Client: The target is integration host factor subunit alpha from Sphingomonadaceae: MARDGKTLTRAQIAKAISRNTPITVVQAYAFADAILEHMACALERGENVKISRFGTFVQREKGRRLARNPNTGEKAVVTARRVVTFNPSDFLRQRVAGPID

The starting nanobody, numbered sequentially, is: QVQLVESGGGLVQAGDSLRLSCAASGRSFSIIIMAWFRQAPGKEREFVAAINWRRGTTYYADSVRGRFTISKDNAKNTVNLRMNSLKSEDTAIYYCAAIAAFRDSSGNVVIDGMYWGQGTQVTVSS

Folding the sequences together gives this model.
């Protein structure tokens, strides 16, 4: 399969589910939406989301700090905020790394 | 981690109604979707109905729309399927399915697949 920089979309995932299960594309899309909504709600509550053998969506809090505005040079307080990062599982990392010889 | 048990199947006549139930049990889980599938002899398993647990939104296969109603009981982690105006074509084993998340020992919310019940037979005689 060529890797032309294409992005796998929710619609393409729904089609793949529908091809391999006894549900239609419409139902597959609805199920994917429900899963993603549940994940988003968990992250909003401050909980990490783990998909076994795939990875973990981990939230981090970037703490309050003093930073210099790159445009003006002035120091300003950057307030704490939460960010989400994805930590691949070892299984996924091994699949992606593969042989490079 | 989540077990599903169906009940309410049986033998009925065409035109009758029947109510199926499916109870989910387990430790530290939350339901995302519950659904009903069915499989008639010699056919592939097919989708019947589903409910988004949080939103309450329902989905139906075209073949059952208007005749079947899916509903939930949050307190009992139970989904129901009220089947009205049954036809011989509705004869099948009906399976409960769920997509659920559970909390692991590290406090992560884990989603690891779809859970299936063992099925309950519905037979509609003409």
């Amino acid at each position: 399969m060529a890797r032309d920089g294409k992005t796998l979309t929710r619609a393409q995932i729904a089609k793949a589910i529908s091809r391999n299960t006894p549900i239609t594309v419409v139902q597959a899309y609805a199920f994917a939406d429900a899963i993603l909504e549940h994940m988003a709600c968990a992250l909003e509550r401050g909980e990490n989301v783990k998909i076994s053998r795939f990875g973990t969506f981990v939230q981090r809090e970037k703490g309050r700090r003093l930073a210099r505005n790159p445009n003006t040079g002035e120091k300003a307080v950057v307030t704490a905020r939460r960010v989400v990062t994805f930590n691949p599982s070892d299984f996924l990392r091994q699949r992606v790394a593969g042989p490079i010889d | 981690q989540v077990q599903l048990v169906e009940s309410g199947g049986g033998l009925v006549q065409a035109g009758d109604s029947l109510r199926l139930s499916c109870a989910a049990s387990g430790r530290s889980f939350s339901i995302i979707i519950m659904a009903w599938f069915r499989q008639a002899p010699g056919k592939e398993r097919e989708f019947v109905a589903a409910i988004n647990w949080r939103r309450g939104t329902t989905y139906y296969a075209d073949s059952v729309r208007g005749r079947f109603t899916i509903s939930k009981d949050n307190a009992k982690n139970t989904v129901n399927l009220r089947m009205n105006s049954l036809k011989s074509e509705d004869t099948a084993i009906y399976y409960c399915a769920a997509i659920a998340a559970f909390r692991d020992s590290s406090g992560n919310v884990v989603i690891d697949g779809m859970y299936w019940g063992q099925g309950t037979q519905v037979t509609v005689s003409s």

Consultant: Every structure and binding outcome here is computed, not measured.

Client: What does N52L do in the nanobody's CDR2?

Consultant: The modelled interface improves. Asn52 only grazes the target's Ala34 and Glu37, whereas leucine rests against Phe31 and Ala34, a nonpolar helix surface that probably suits it better. Elsewhere, binder Tyr59 reaches target Gln27 and binder Ile111 gains a backbone hydrogen bond with target Ser52, although binder Arg55 loses its salt bridge to Glu37. This mutant becomes the reference.

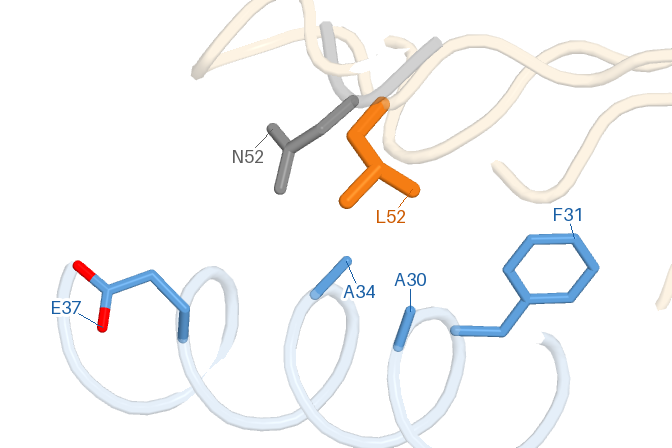
N52L beside Ala30, Phe31, Ala34 and Glu37, with the old side chain gray, the new one orange and target residues blue. These views use one predicted model apiece and draw its polar contacts as dashes; some don't hold up in repeat predictions, and the text doesn't count them.

Client: How about L52T+R103K+D112M?

Consultant: That is expected to be a weaker binder. The shorter Thr52 keeps target Ala34 but loses Phe31. In CDR3, Lys103 preserves the salt bridge to target Glu47, Met112 finds no lasting partner, and Ile111 lets go of target Ile51 and Ser52. No single substitution can be blamed.

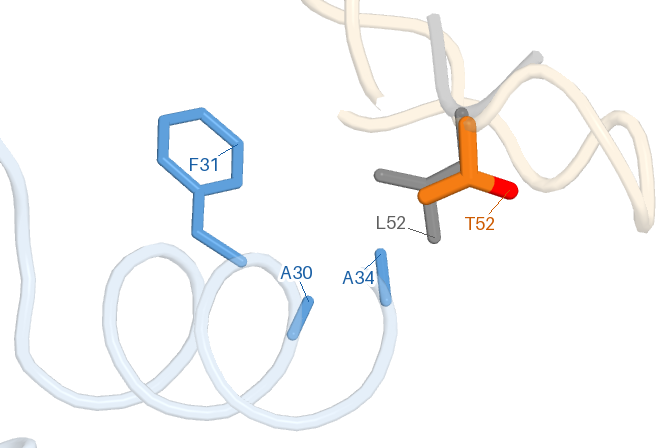
L52T with target Ala30, Phe31 and Ala34.

Client: And S30I, in CDR1?

Consultant: It is predicted to be very harmful. Ser30 hydrogen-bonds to the target's His38; isoleucine can lean on that ring but has no hydroxyl. The polar bond appears to be worth much more than the nonpolar contact.

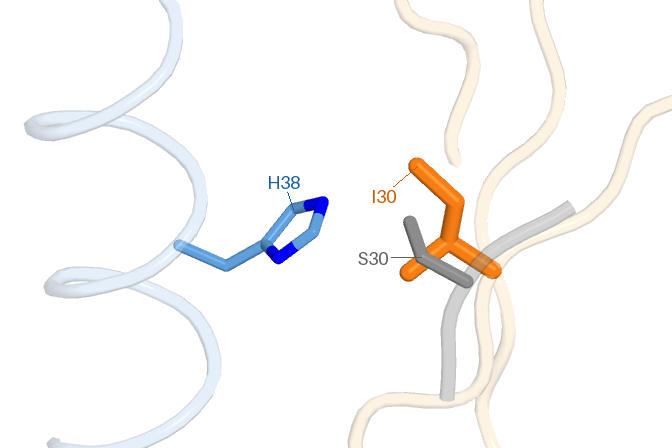
S30I with target His38.

Client: What if CDR1 takes I33V?

Consultant: The modelled interaction is about as strong. Valine, one carbon shorter, still meets target Phe31, although both it and binder Leu52 lose Ala34. The N52L design remains the reference.

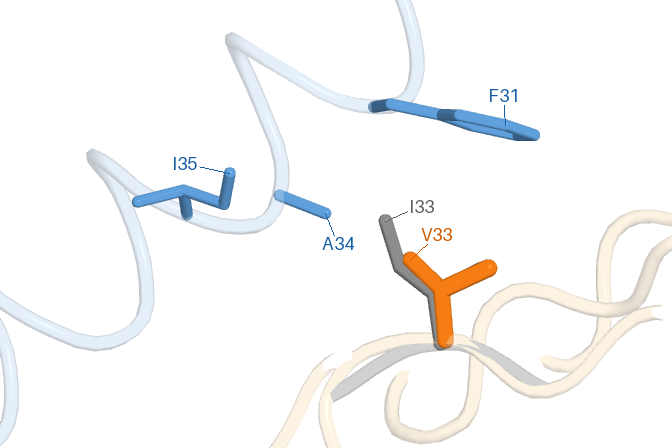
I33V with target Phe31, Ala34 and Ile35.

Client: What happens with V110Y in CDR3?

Consultant: The modelled interface deteriorates. Either side chain lies against the target's Lys50, but with tyrosine, neighbouring Ile111 loses its contact with target Ile51 and its backbone bond to Ser52. The bulky ring may disturb how CDR3 lines up with the target's strand, outweighing gains such as a salt bridge from binder Arg54 to Glu37.

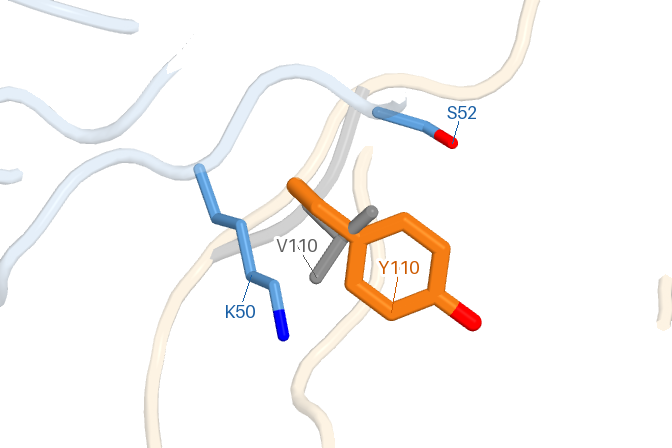
V110Y with target Lys50 and Ser52.

Client: And R103Y+V109T+M114L, all in CDR3?

Consultant: Together they are predicted to be harmful. Tyr103 gives up the salt bridge to target Glu47. Thr109 hydrogen-bonds to that glutamate, which valine simply leaned against, and keeps the backbone bonds to Asn48 and Lys50. Position 114 has no persistent target contact either way. Their individual effects cannot be separated.

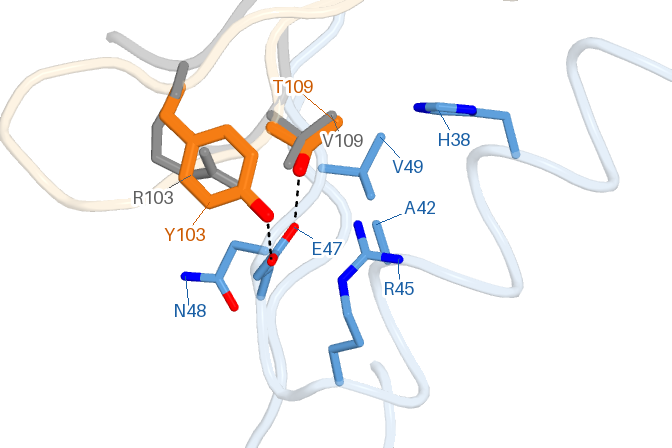
V109T and R103Y with target His38, Ala42, Arg45, Glu47, Asn48 and Val49.

Client: What about reversing a charge with R103D?

Consultant: That is predicted to be harmless. Arg103 pairs with target Glu47 but also sits near the positive Arg45, while aspartate engages neither. Attraction and repulsion may roughly cancel, making the salt bridge dispensable.

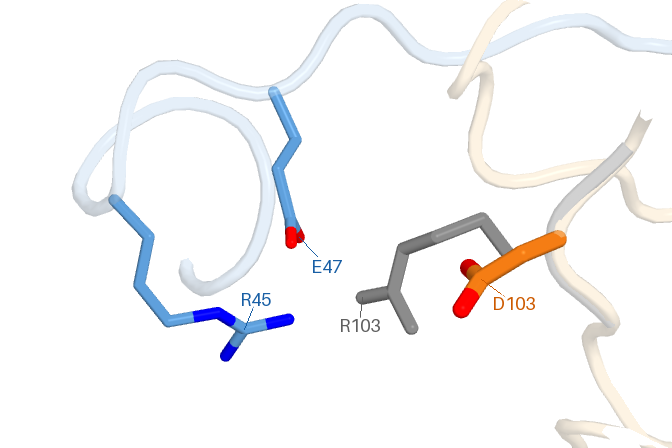
R103D with target Arg45 and Glu47.

Client: Does R55K in CDR2 matter?

Consultant: The modelled interface is essentially unchanged. In the reference, Arg55 only brushes target Glu37, so little seems lost when lysine makes no regular contact.

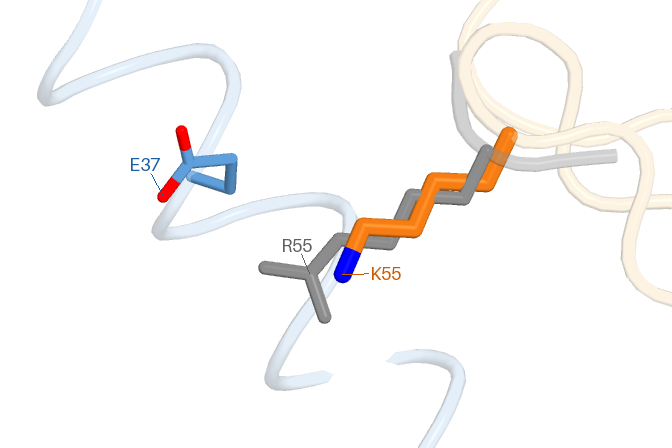
R55K with target Glu37.

Client: How does L52N+R54S+T57S fare in that loop?

Consultant: The modelled interaction gets weaker. Asn52 loses target Phe31 and hardly reaches Ala34, and the Gln27 and Ser52 contacts that came with leucine disappear. Ser54 drops arginine's faint contacts with target Glu37 and Cys41, and position 57 stays clear of the target. Undoing N52L is the likeliest cause, though it is not isolated here.

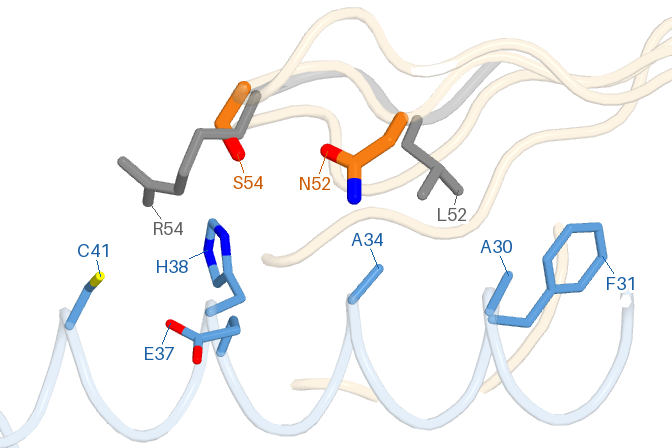
L52N and R54S with target Ala30, Phe31, Ala34, Glu37, His38 and Cys41.

Client: What does D112L do in CDR3?

Consultant: A weaker binder is expected. Asp112 just skims target Ser52, and leucine finds nothing to hold. Next door, Ile111 again loses target Ile51 and the Ser52 backbone bond, so aspartate may help position the loop.

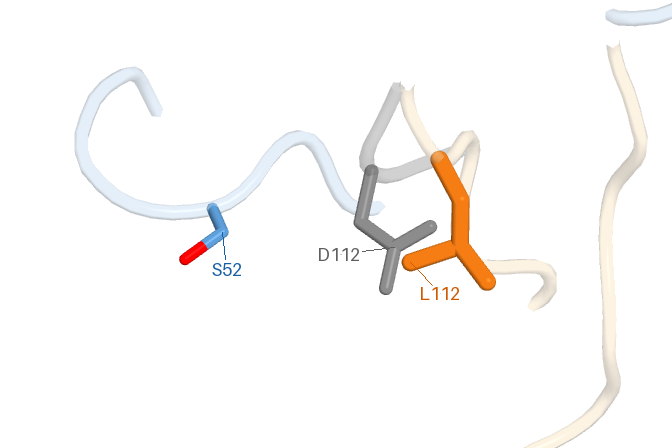
D112L with target Ser52.

Client: And D104T, in the same loop?

Consultant: It is predicted to be harmful. Asp104 has a marginal contact with target Lys50 that threonine lacks, while binder Ala101 gains one with His38. Lost charge attraction might contribute, but the contacts do not really explain the result.

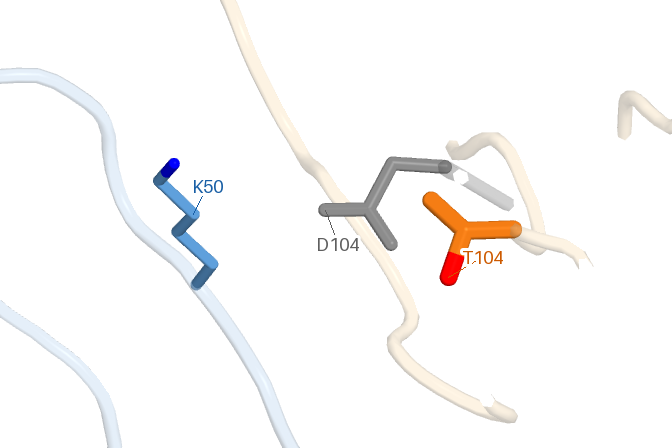
D104T with target Lys50.

Client: What comes of I33L+I99F+I111Y?

Consultant: This mutant is expected to be a stronger binder, and it becomes the reference. Leu33 keeps target Phe31 but not Ala34, and Phe99 in CDR3 takes over the contact with Ile35. Where Ile111 touched target Met39 and Ile51, tyrosine nestles against His38, Met39 and Val49, hydrogen-bonding to His38 and the Met39 backbone. Its own backbone bonds to Lys50 and Ser52 persist. A ring with a hydroxyl seems well suited to this partly polar site, although the gain belongs to the substitutions as a group.

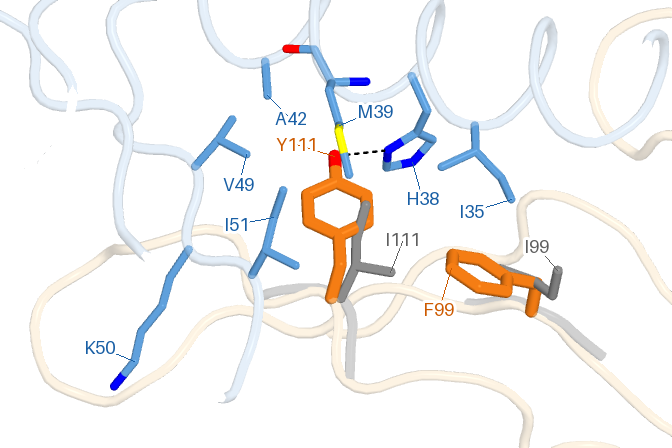
I111Y and I99F with target Ile35, His38, Met39, Ala42, Val49, Lys50 and Ile51.

Client: What about Y111G?

Consultant: The modelled interface deteriorates sharply, and the nanobody can no longer be placed reliably. Glycine removes the ring and hydroxyl that engaged target His38, Met39 and Val49, and may loosen the backbone too. This side chain looks like an anchor.

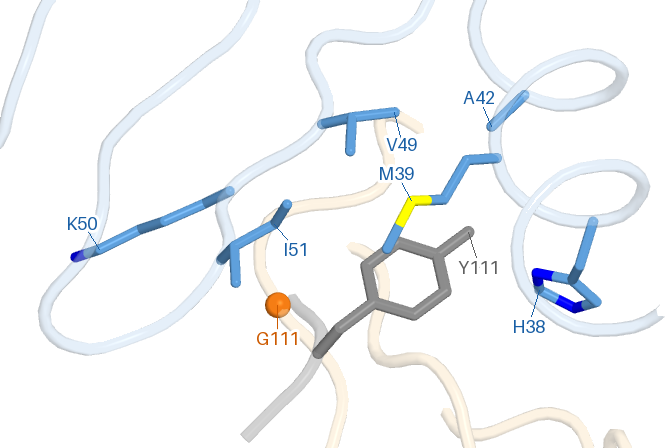
Y111G laid onto the earlier design's pose, with target Ile35, His38, Met39, Ala42, Val49, Lys50 and Ile51.

Client: And Y59F, beside CDR2's Leu52 on the target helix?

Consultant: It is predicted to be harmless. Both rings lie against target Gln27, Ala30 and Phe31, so this hydroxyl appears unnecessary. The reference keeps tyrosine.

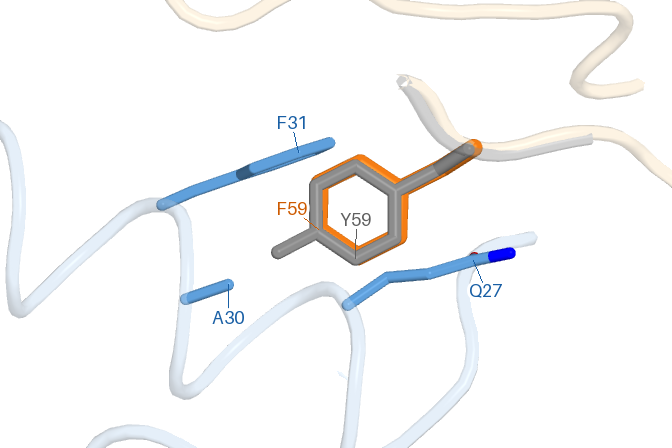
Y59F with target Gln27, Ala30 and Phe31.

Client: What does R103K do alone?

Consultant: Predicted binding stays about level. Lysine keeps the salt bridge to target Glu47 without arginine's close approach to Arg45, yet brings no clear benefit, which again suggests a tolerant position.

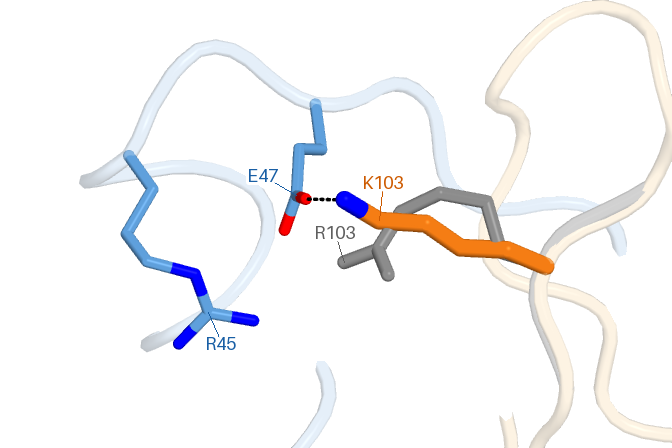
R103K with target Arg45 and Glu47.

Client: How about N108L in CDR3?

Consultant: The modelled interaction hardly changes. Asn108 lightly contacts target Asn48 and Lys50, while leucine settles against both and Val49. However, binder Val109 loses target Ala42, which may offset the gain.

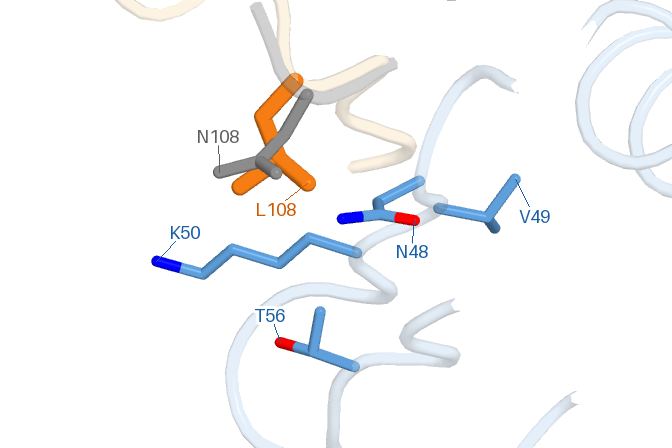
N108L with target Asn48, Val49, Lys50 and Thr56.

Client: And F99M?

Consultant: That too is predicted to be harmless. Methionine covers target Ile35 as phenylalanine does, so a sizeable nonpolar side chain seems sufficient, aromatic or not.

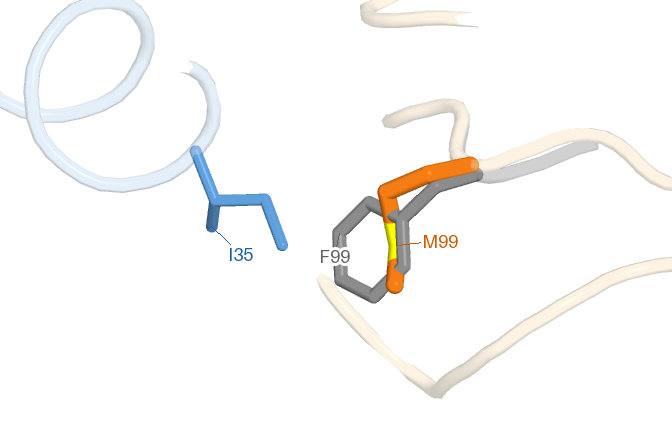
F99M with target Ile35.

Client: What happens with I32V+A50P+Y111W?

Consultant: A far weaker binder is expected, with no dependable binding arrangement. In the reference, binder Ile32 touches target Ala34, Ile35 and His38, and binder Ala50 touches Phe31. Valine shortens the first, proline may distort the strand at the second, and tryptophan is bulkier than Tyr111 and lacks its hydroxyl. Any of these could contribute.

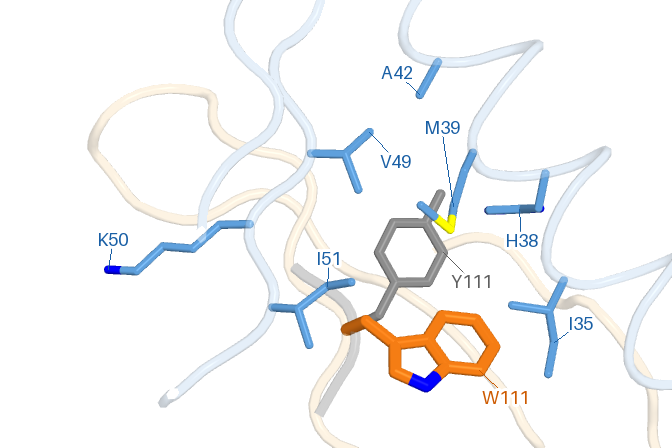
Y111W with target Ile35, His38, Met39, Ala42, Val49, Lys50 and Ile51.

Client: Which design is best overall?

Consultant: The one carrying N52L and I33L+I99F+I111Y, which has a confidently modelled interface and is predicted to bind far better than the start: QVQLVESGGGLVQAGDSLRLSCAASGRSFSIILMAWFRQAPGKEREFVAAILWRRGTTYYADSVRGRFTISKDNAKNTVNLRMNSLKSEDTAIYYCAAFAAFRDSSGNVVYDGMYWGQGTQVTVSS

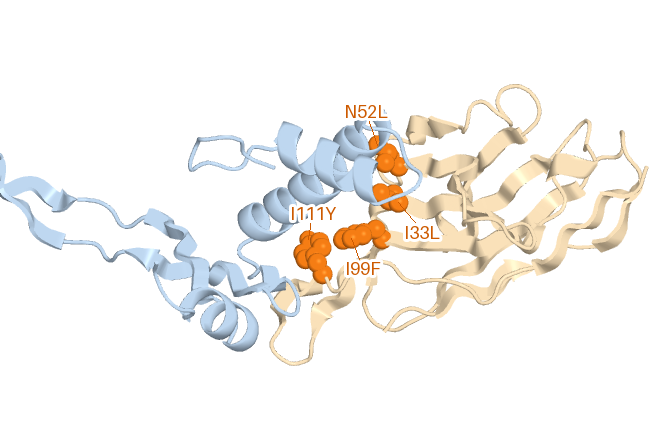
The whole final complex, with the target pale blue, the binder pale orange and the side chains that differ from the start as orange spheres.

Client: What does this target want from a binder?

Consultant: The predictions favor nonpolar cover for the target's helix around Phe31, Ala34 and Ile35: leucine at binder position 52, aliphatic residues at 32 and 33, an aromatic ring at 59, and phenylalanine or methionine at 99. Framework Phe37 and Phe47 extend that cover to target Ile23.

They also favor hydrogen bonds to target His38, from binder Ser30 and Tyr111, with the tyrosine ring lodged against Met39 and Val49. The backbone of binder residues 109 and 111 should pair with target Asn48, Lys50 and Ser52, and Val110, Asp104 and Asp112 are best kept. Binder positions 55, 103 and 108 look more forgiving.

The predictions argue against isoleucine at 30, a small polar residue at 52, tyrosine at 110, leucine at 112 and glycine at 111. Proline at 50 and tryptophan at 111 are suspect, but appear only in combination.